# Side-chain edits in a minibinder against RimI

The target was the ribosomal protein S18 acetylase RimI from Jannaschia.

Target sequence: MIRPATSADRTAIRDLHLASWRDSYGAELSADYLRDTLPAAMDEKWSARTFGAPELTLVAYTDTEMTGFACALTDRDPPLIDNLHVRPELRGGGTGGKLLAAMKVALREAGFVRAYLTVLESNPRALAFYLAQGGVDEGPVDDIMVGHVVKARRIGFDLCS

Starting binder sequence: SMYDALKAIADKLDPEGRYQLAIAIIRVLYYDPEAAAALSEEDKEDARRKLDELLKKYGRDPQ

The two are predicted to dock like this:
């Protein structure tokens, strides 16, 4: 089941985001950072979130257990899908695709016709996923990850198709 | 000032260009010791202030 998040989901989202980064970014981030610094950074990030405009946050649940979340920022032009994460042990099971489809619907219902995100070049699994979901590779960009310049691809979505 | 110069540049850019300006500032301050050493401490402080503003407004999380 996928629904809009509320502040009651904050802790579960923070925990899932932390687990996803620890699983996915060991090549990009040091083990010390992932172990010692990232928990507090995630606390700070999610304490600042209000779960209302311009944030658009969706959560996926199986019974009482959160399986994923996605977030978009609608104060960007076009809107940015800044996070989409599934519990690591559940990846490949379709939850990511359902979250992205629900996010596209939610953004279109909010009046937007396009959205974008960026994917690290070092994350080919995410790149393949977004292309399979109808994303268009719009070319290389530089990005920043934890204060470091990284190489990424800009992926665009037409929400009216 | 360095702040005013960077603001003038940023004002002529679209949102992606403003984010790429932030990345250029990072490259000068933290990736190029020779360029960083050529800046006064006041210029570095101005650059850091503008960098923080650009990242707050135009920043993103790559996936």
């Amino acid at each position: 089941m996928i629904r809009p998040a509320t502040s009651a989901d904050r802790t579960a989202i923070r925990d899932l985001h932390l687990a996803s980064w620890r699983d996915s970014y060991g090549a990009e981030l040091s083990a010390d950072y992932l172990r010692d610094t990232l928990p507090a950074a995630m606390d700070e990030k999610w304490s600042a979130r209000t779960f209302g405009a311009p944030e658009l946050t969706l959560v996926a649940y199986t019974d009482t257990e959160m399986t994923g979340f996605a977030c978009a920022l609608t104060d960007r032009d076009p809107p940015l899908i800044d996070n989409l994460h599934v519990r690591p042990e559940l990846r490949g099971g379709g939850t990511g695709g359902k979250l992205l489809a629900a996010m596209k619907v939610a953004l279109r219902e909010a009046g937007f016709v396009r959205a974008y995100l960026t994917v690290l070049e070092s994350n080919p699994r995410a790149l393949a996923f977004y292309l399979a979901q109808g994303g268009v590779d719009e070319g290389p960009v530089d990005d920043i990850m934890v204060g470091h310049v990284v190489k990424a691809r800009r992926i665009g979505f037409d929400l009216c198709s | 000032s360095m702040y005013d110069a960077l603001k003038a540049i940023a004002d002529k850019l679209d949102p992606e260009g403003r984010y790429q300006l932030a990345i250029a500032i990072i490259r000068v301050l933290y990736y190029d010791p020779e360029a960083a050493a050529a800046l006064s401490e006041e210029d570095k402080e101005d650059a850091r202030r503008k960098l923080d503003e650009l990242l707050k407004k135009y920043g993103r999380d790559p996936q």

Every structure described here, and every gain, loss or lack of change, was computed rather than measured.

## The C-terminal tail and its neighbours

The first round made the edit Q63N at the binder's last residue. Q63 hydrogen-bonded to target Y130 and the I81 backbone, packed against N83 and Y130, and paired its own backbone with T118 and L120. By the model, the variant was about as likely to bind, and the starting design remained the working design. N63 lost I81 and N83 but kept the other contacts and added a hydrogen bond to the T118 backbone, so a shorter amide appeared adequate.

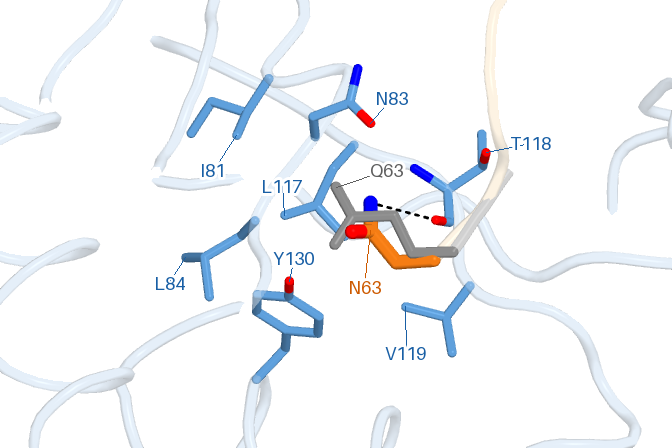
Q63N near target I81, N83, T118 and Y130, with the old side chain gray, the new one orange and target residues blue. The close-ups each come from a single predicted structure, whose polar contacts are dashed; the description keeps to bonds found in a majority of the models.

Round 2 combined K57E/Q63W, replacing that glutamine and a helix 4 lysine that only grazed target R76. The model judged this variant far less likely to bind and could not place it reliably. Tryptophan may have been too bulky for the glutamine's site, although the charge reversal could also have contributed.

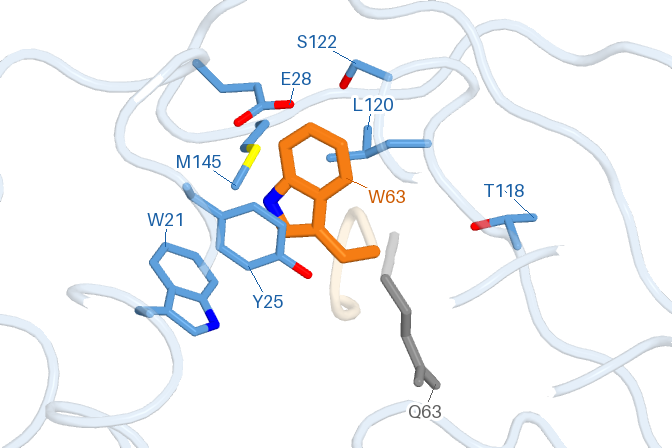
Q63W laid onto the earlier pose, near target W21, Y25, T118 and L120.

Y58E/R60Y followed in round 3. Binder Y58 lay at the fringe of target R76, while R60, in the tail, packed against L80, T118 and D143 and formed a salt bridge with D143. Predicted binding became far less likely, and no dependable pose emerged. Removing a positive charge and adding a negative one plausibly suited this acidic patch poorly.

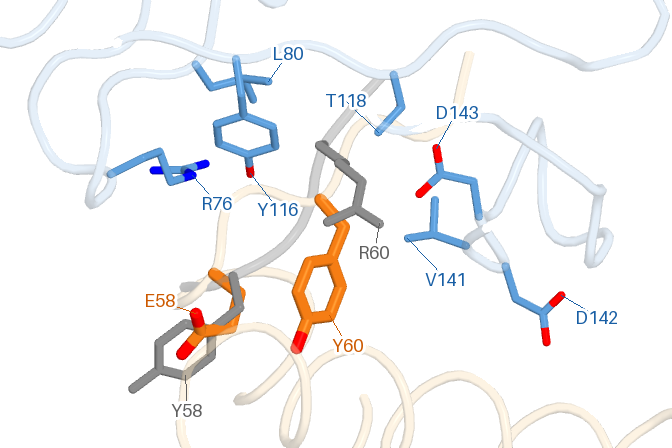
Y58E/R60Y laid onto the earlier pose, near target R76, L80, T118 and D143.

Round 4 paired Y31I/R60M. Besides the arginine, this replaced a helix 2 tyrosine that packed on target V149 and hydrogen-bonded to its backbone. This variant, too, was far less likely to bind by the model, with its placement uncertain. Neither new side chain could supply the old polar interactions. Losing R60 was common to both of these rounds, but was never tested alone.

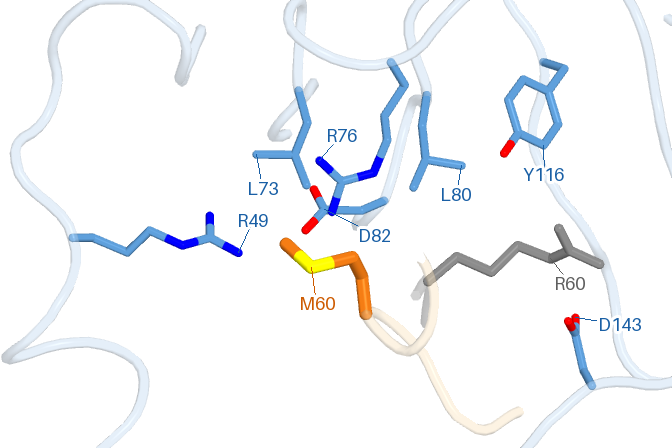
R60M laid onto the earlier pose, near target R76, L80, D82 and D143.

## Helix 2, the tail and the surface around target D143

In round 5, E16D/A35E changed a helix 2 glutamate that brushed target R154 and a helix 3 alanine without lasting target contact. The model rated the pair more likely to bind, and it became the working design. D16 packed against target R76, formed a salt bridge with it and hydrogen-bonded to Y116, while E35 made no steady contact. The shorter acid probably held its charge in a better place, though the edits were not separated.

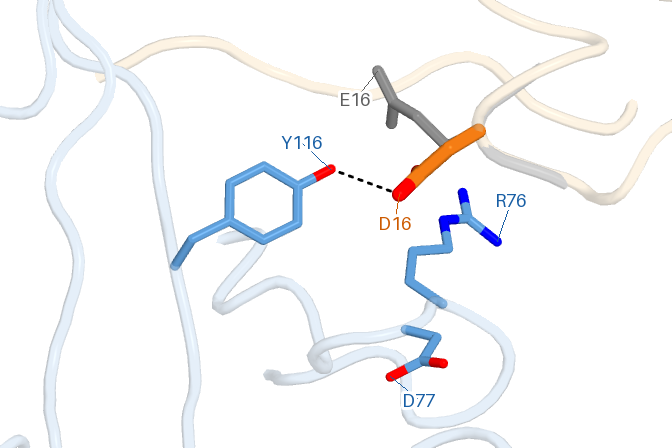
E16D near target R76, D77 and Y116, with the old binder laid onto the new pose.

Round 6 introduced Y19H in helix 2. The tyrosine packed on target D143 and I144, hydrogen-bonding to D143 and the I144 backbone. Binding became more likely by the model, and the edit was carried forward. H19 kept the D143 hydrogen bond and the I144 packing, and binder L55 regained a contact with I144 seen in the starting design. The smaller ring may have let both helices settle against that residue.

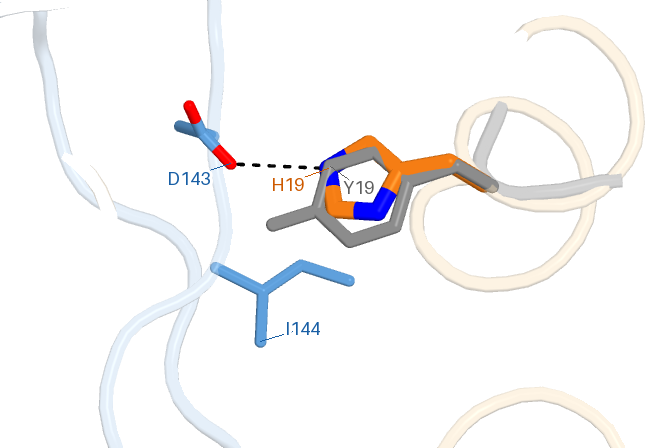
Y19H beside target D143 and I144.

The edits of round 7 were R27T/D61F. In the working design, R27 of helix 2 formed a salt bridge with target D142 and packed on V149, while tail residue D61 rested against W21. The result was far less likely to bind, according to the model, which found no trustworthy pose. Threonine could not replace the salt bridge, and phenylalanine may have disturbed the tail.

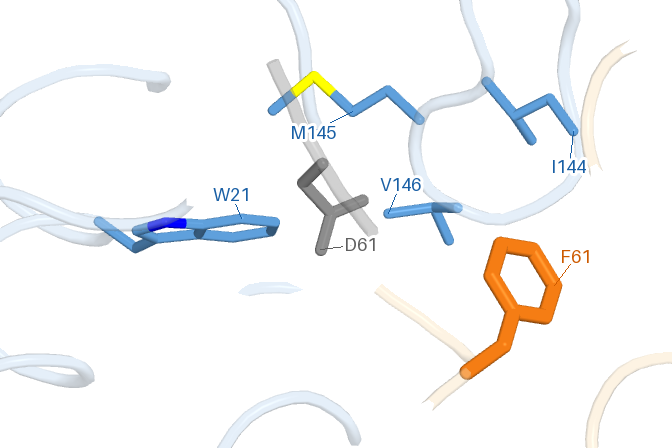
D61F laid onto the earlier pose, near target W21, I144, M145 and V146.

Round 8 lengthened the same acid against target W21 with D61E. The modelled likelihood of binding was essentially unchanged, so D61 stayed. E61 still packed on W21, suggesting room for either acid. A new salt bridge between binder K56 and target E44 brought no evident benefit.

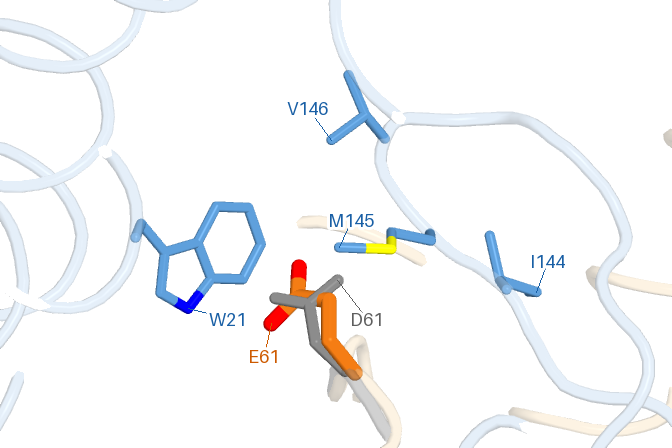
D61E near target W21, I144, M145 and V146.

Round 9 tested H19N, replacing the histidine that hydrogen-bonded to target D143 and packed on I144. The model considered the variant far less likely to bind. N19 hardly reached either residue, and binder Y31 lost its hold on target V149. With tyrosine and histidine both serving here, the position seemed to need a ring's reach and packing surface as well as polarity.

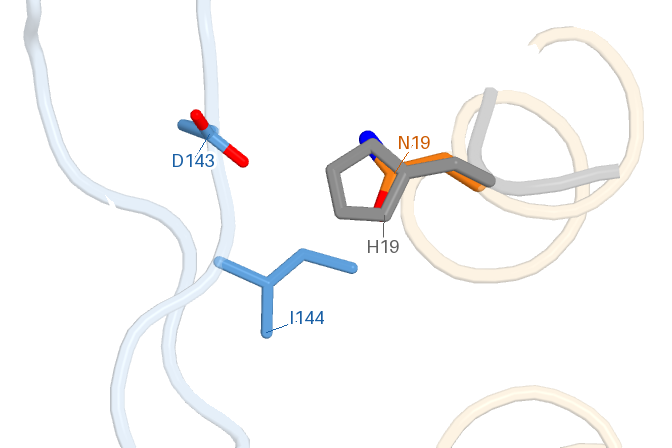
H19N beside target D143 and I144.

## The middle of helix 2 and the end of the tail

I26V/R27G, in round 10, replaced an isoleucine lying on target I144 and V149 and the arginine paired with D142. Binding was far less likely by the model, and the complex had no reliable arrangement. The pair removed nonpolar surface and a charge, and glycine may also have weakened the helix.

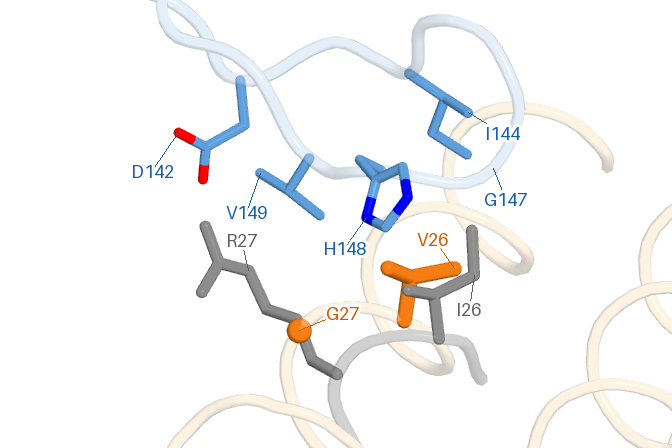
I26V/R27G near target D142, I144 and V149.

Round 11 made A22G/I23L. Binder A22 only skimmed target I144, whereas I23 packed on D142, D143, I144 and V149. The model again returned a design far less likely to bind. G22 remained peripheral and L23 no longer reached V149. Binder P15 gained packing on target R76, but D16 lost its salt bridge there and R27 left V149. Leucine's different branching or glycine's flexibility may have unsettled the helix along its length.

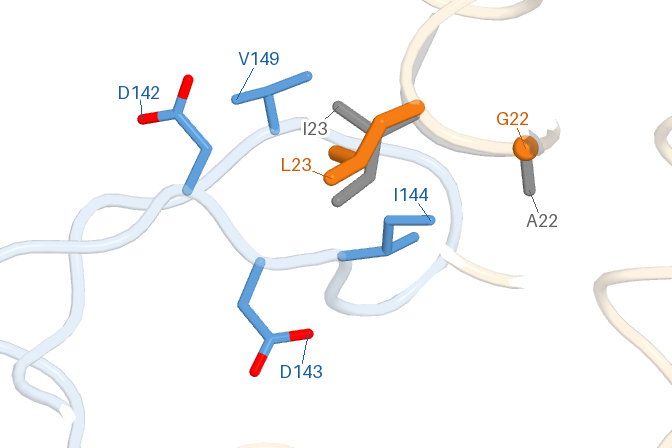
A22G/I23L near target D142, D143, I144 and V149.

Round 12 applied D61F/Q63M to the tail, where D61 touched target W21 and Q63 hydrogen-bonded to I81, T118, L120 and Y130. This combination was far less likely to bind in the model. F61 packed on W21 and A41, but M63 made only glancing contacts, and binder P62 traded target T118 and D143 for W21. The added nonpolar contacts apparently could not make up for the lost hydrogen bonds.

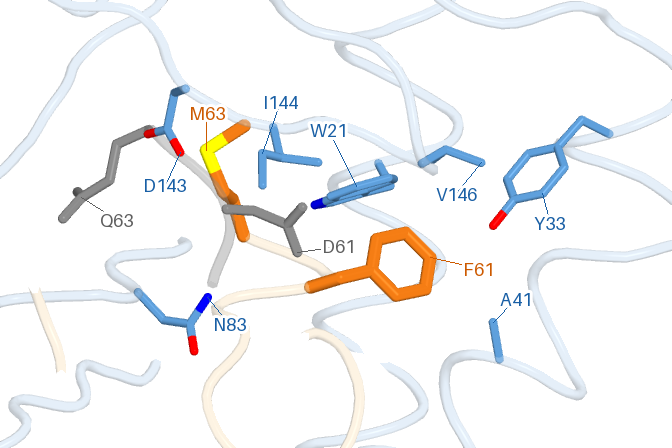
D61F/Q63M near target W21, A41, N83 and D143, with the old binder laid onto the new pose.

## The patch around target V149

In round 13, R27V/Y31D replaced the binder's partner for target D142 and the tyrosine hydrogen-bonded to the V149 backbone. Both old residues also packed on V149. The model found the variant less likely to bind. V27 and D31 made only faint contact with V149, and the salt bridge was gone, suggesting that both side chains were too short.

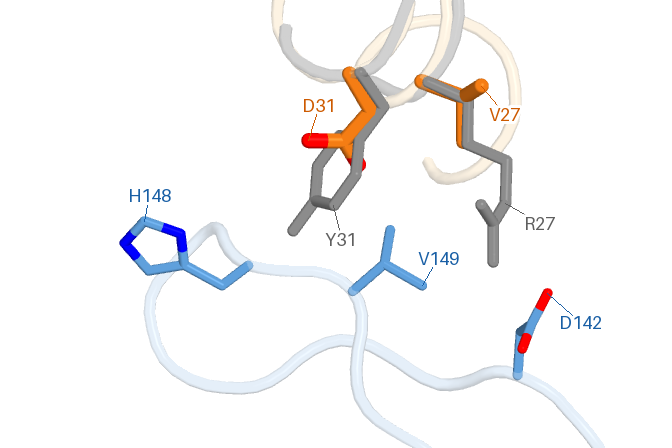
R27V/Y31D near target D142, H148 and V149.

Round 14 placed I26R where the binder's isoleucine covered target I144 and V149. By the model, binding was far less likely. R26 still packed on both and added packing and a hydrogen bond to the G147 backbone. Binder P62 picked up target M145, while H19 lost I144. The new contacts did not explain the decline, but a charge on this nonpolar patch and the disturbance at H19 might.

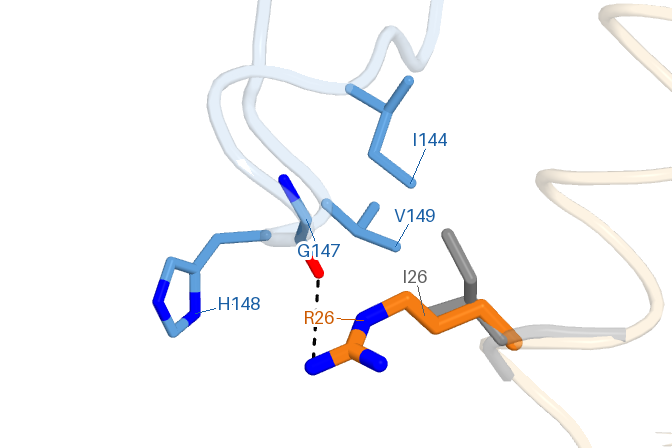
I26R near target I144, G147, H148 and V149.

Y31E, in round 15, replaced the tyrosine that packed on target V149 and bonded to its backbone. The variant was about as likely to bind as the working design, by the model, and was not adopted. E31 kept the packing without the hydrogen bond. That bond thus seemed dispensable, provided the side chain was long enough to lie against V149.

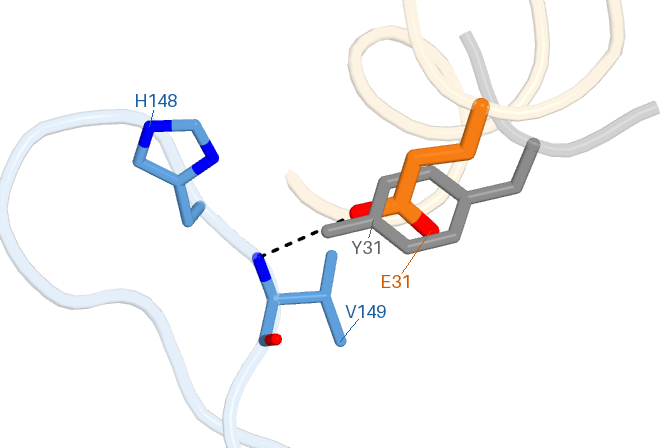
Y31E beside target H148 and V149.

## Where helices 2 and 4 and the tail meet the target strands

Round 16 combined R27K/L55Q. Binder R27 contacted target D142 and V149, and L55, in helix 4, packed on I144. The pair was more likely to bind by the model and became the working design. K27 preserved both the salt bridge and the packing, and Q55 still lay against I144. The contacts offered no explanation for the gain, and neither edit could be credited alone.

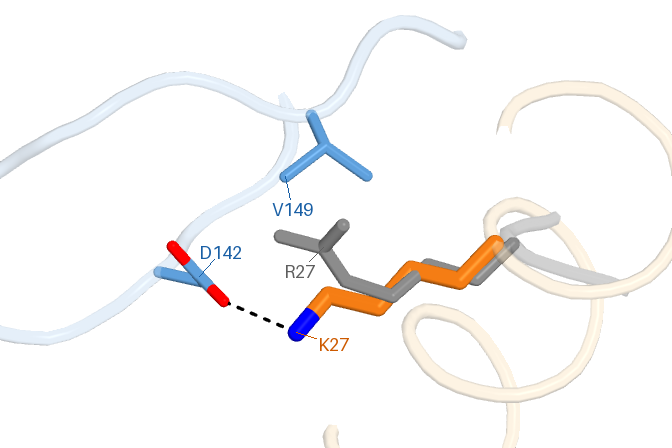
R27K beside target D142 and V149.

Round 17 introduced H19K/P62K. The binder's histidine engaged target D143 and I144, and its tail proline packed on T118, L120 and D143. The model scored this variant as far less likely to bind. K19 formed a salt bridge with D143 but left I144, and K62 touched its surroundings only lightly. The pose shifted, taking binder R60 away from target R76, L80 and Y116. Flexible lysines probably could not reproduce the fit of the two rings.

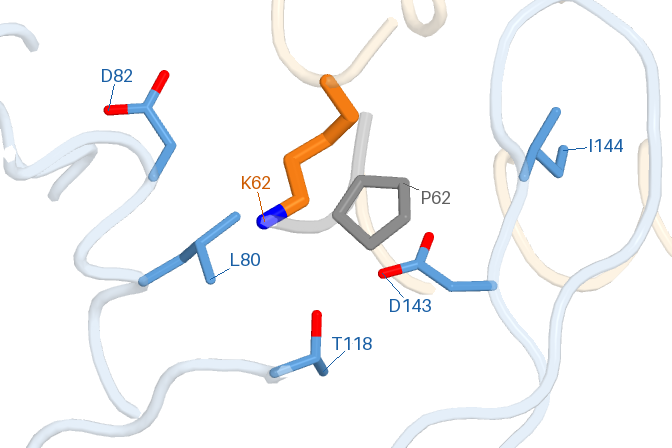
P62K near target L80, D82, T118, D143 and I144, with the old binder laid onto the new pose.

## What the target wants from a binder

The best design was that of round 16, carrying E16D/Y19H/R27K/A35E/L55Q. By the model, it was far more likely to bind than the starting design, and its interface was predicted with confidence.

Final sequence: SMYDALKAIADKLDPDGRHQLAIAIIKVLYYDPEEAAALSEEDKEDARRKLDELQKKYGRDPQ

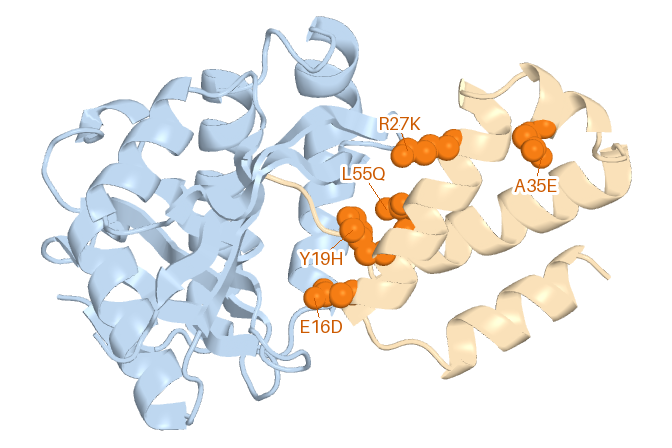
The whole final complex, with the target pale blue, the binder pale orange and side chains that differ from the start as orange spheres.

The predictions favored a helix lying across target D142, D143, I144 and V149. Binder position 19 preferred a ring able to hydrogen-bond to D143 while packing on I144, with histidine ahead of tyrosine and asparagine far behind. Isoleucines at 23 and 26 supplied nonpolar packing, and arginine at 26 was strongly disfavored. Position 27 suited a long, positive side chain facing D142, and 31 accepted tyrosine or glutamate against V149. Aspartate at 16, facing target R76 and Y116, and glutamine at 55, against I144, each arrived in a favorable pair.

In the binder's tail, the predictions favored keeping R60 by target L80 and Y116, either acid at 61 against W21, and P62 on T118, L120 and D143. Position 63 suited an amide that maintained hydrogen bonds to T118, L120 and Y130. On evidence from paired edits, the changes to avoid were glycine in helix 2, loss of the positive charge at 27 or 60, lysine at 62, and large nonpolar residues at 61 or 63.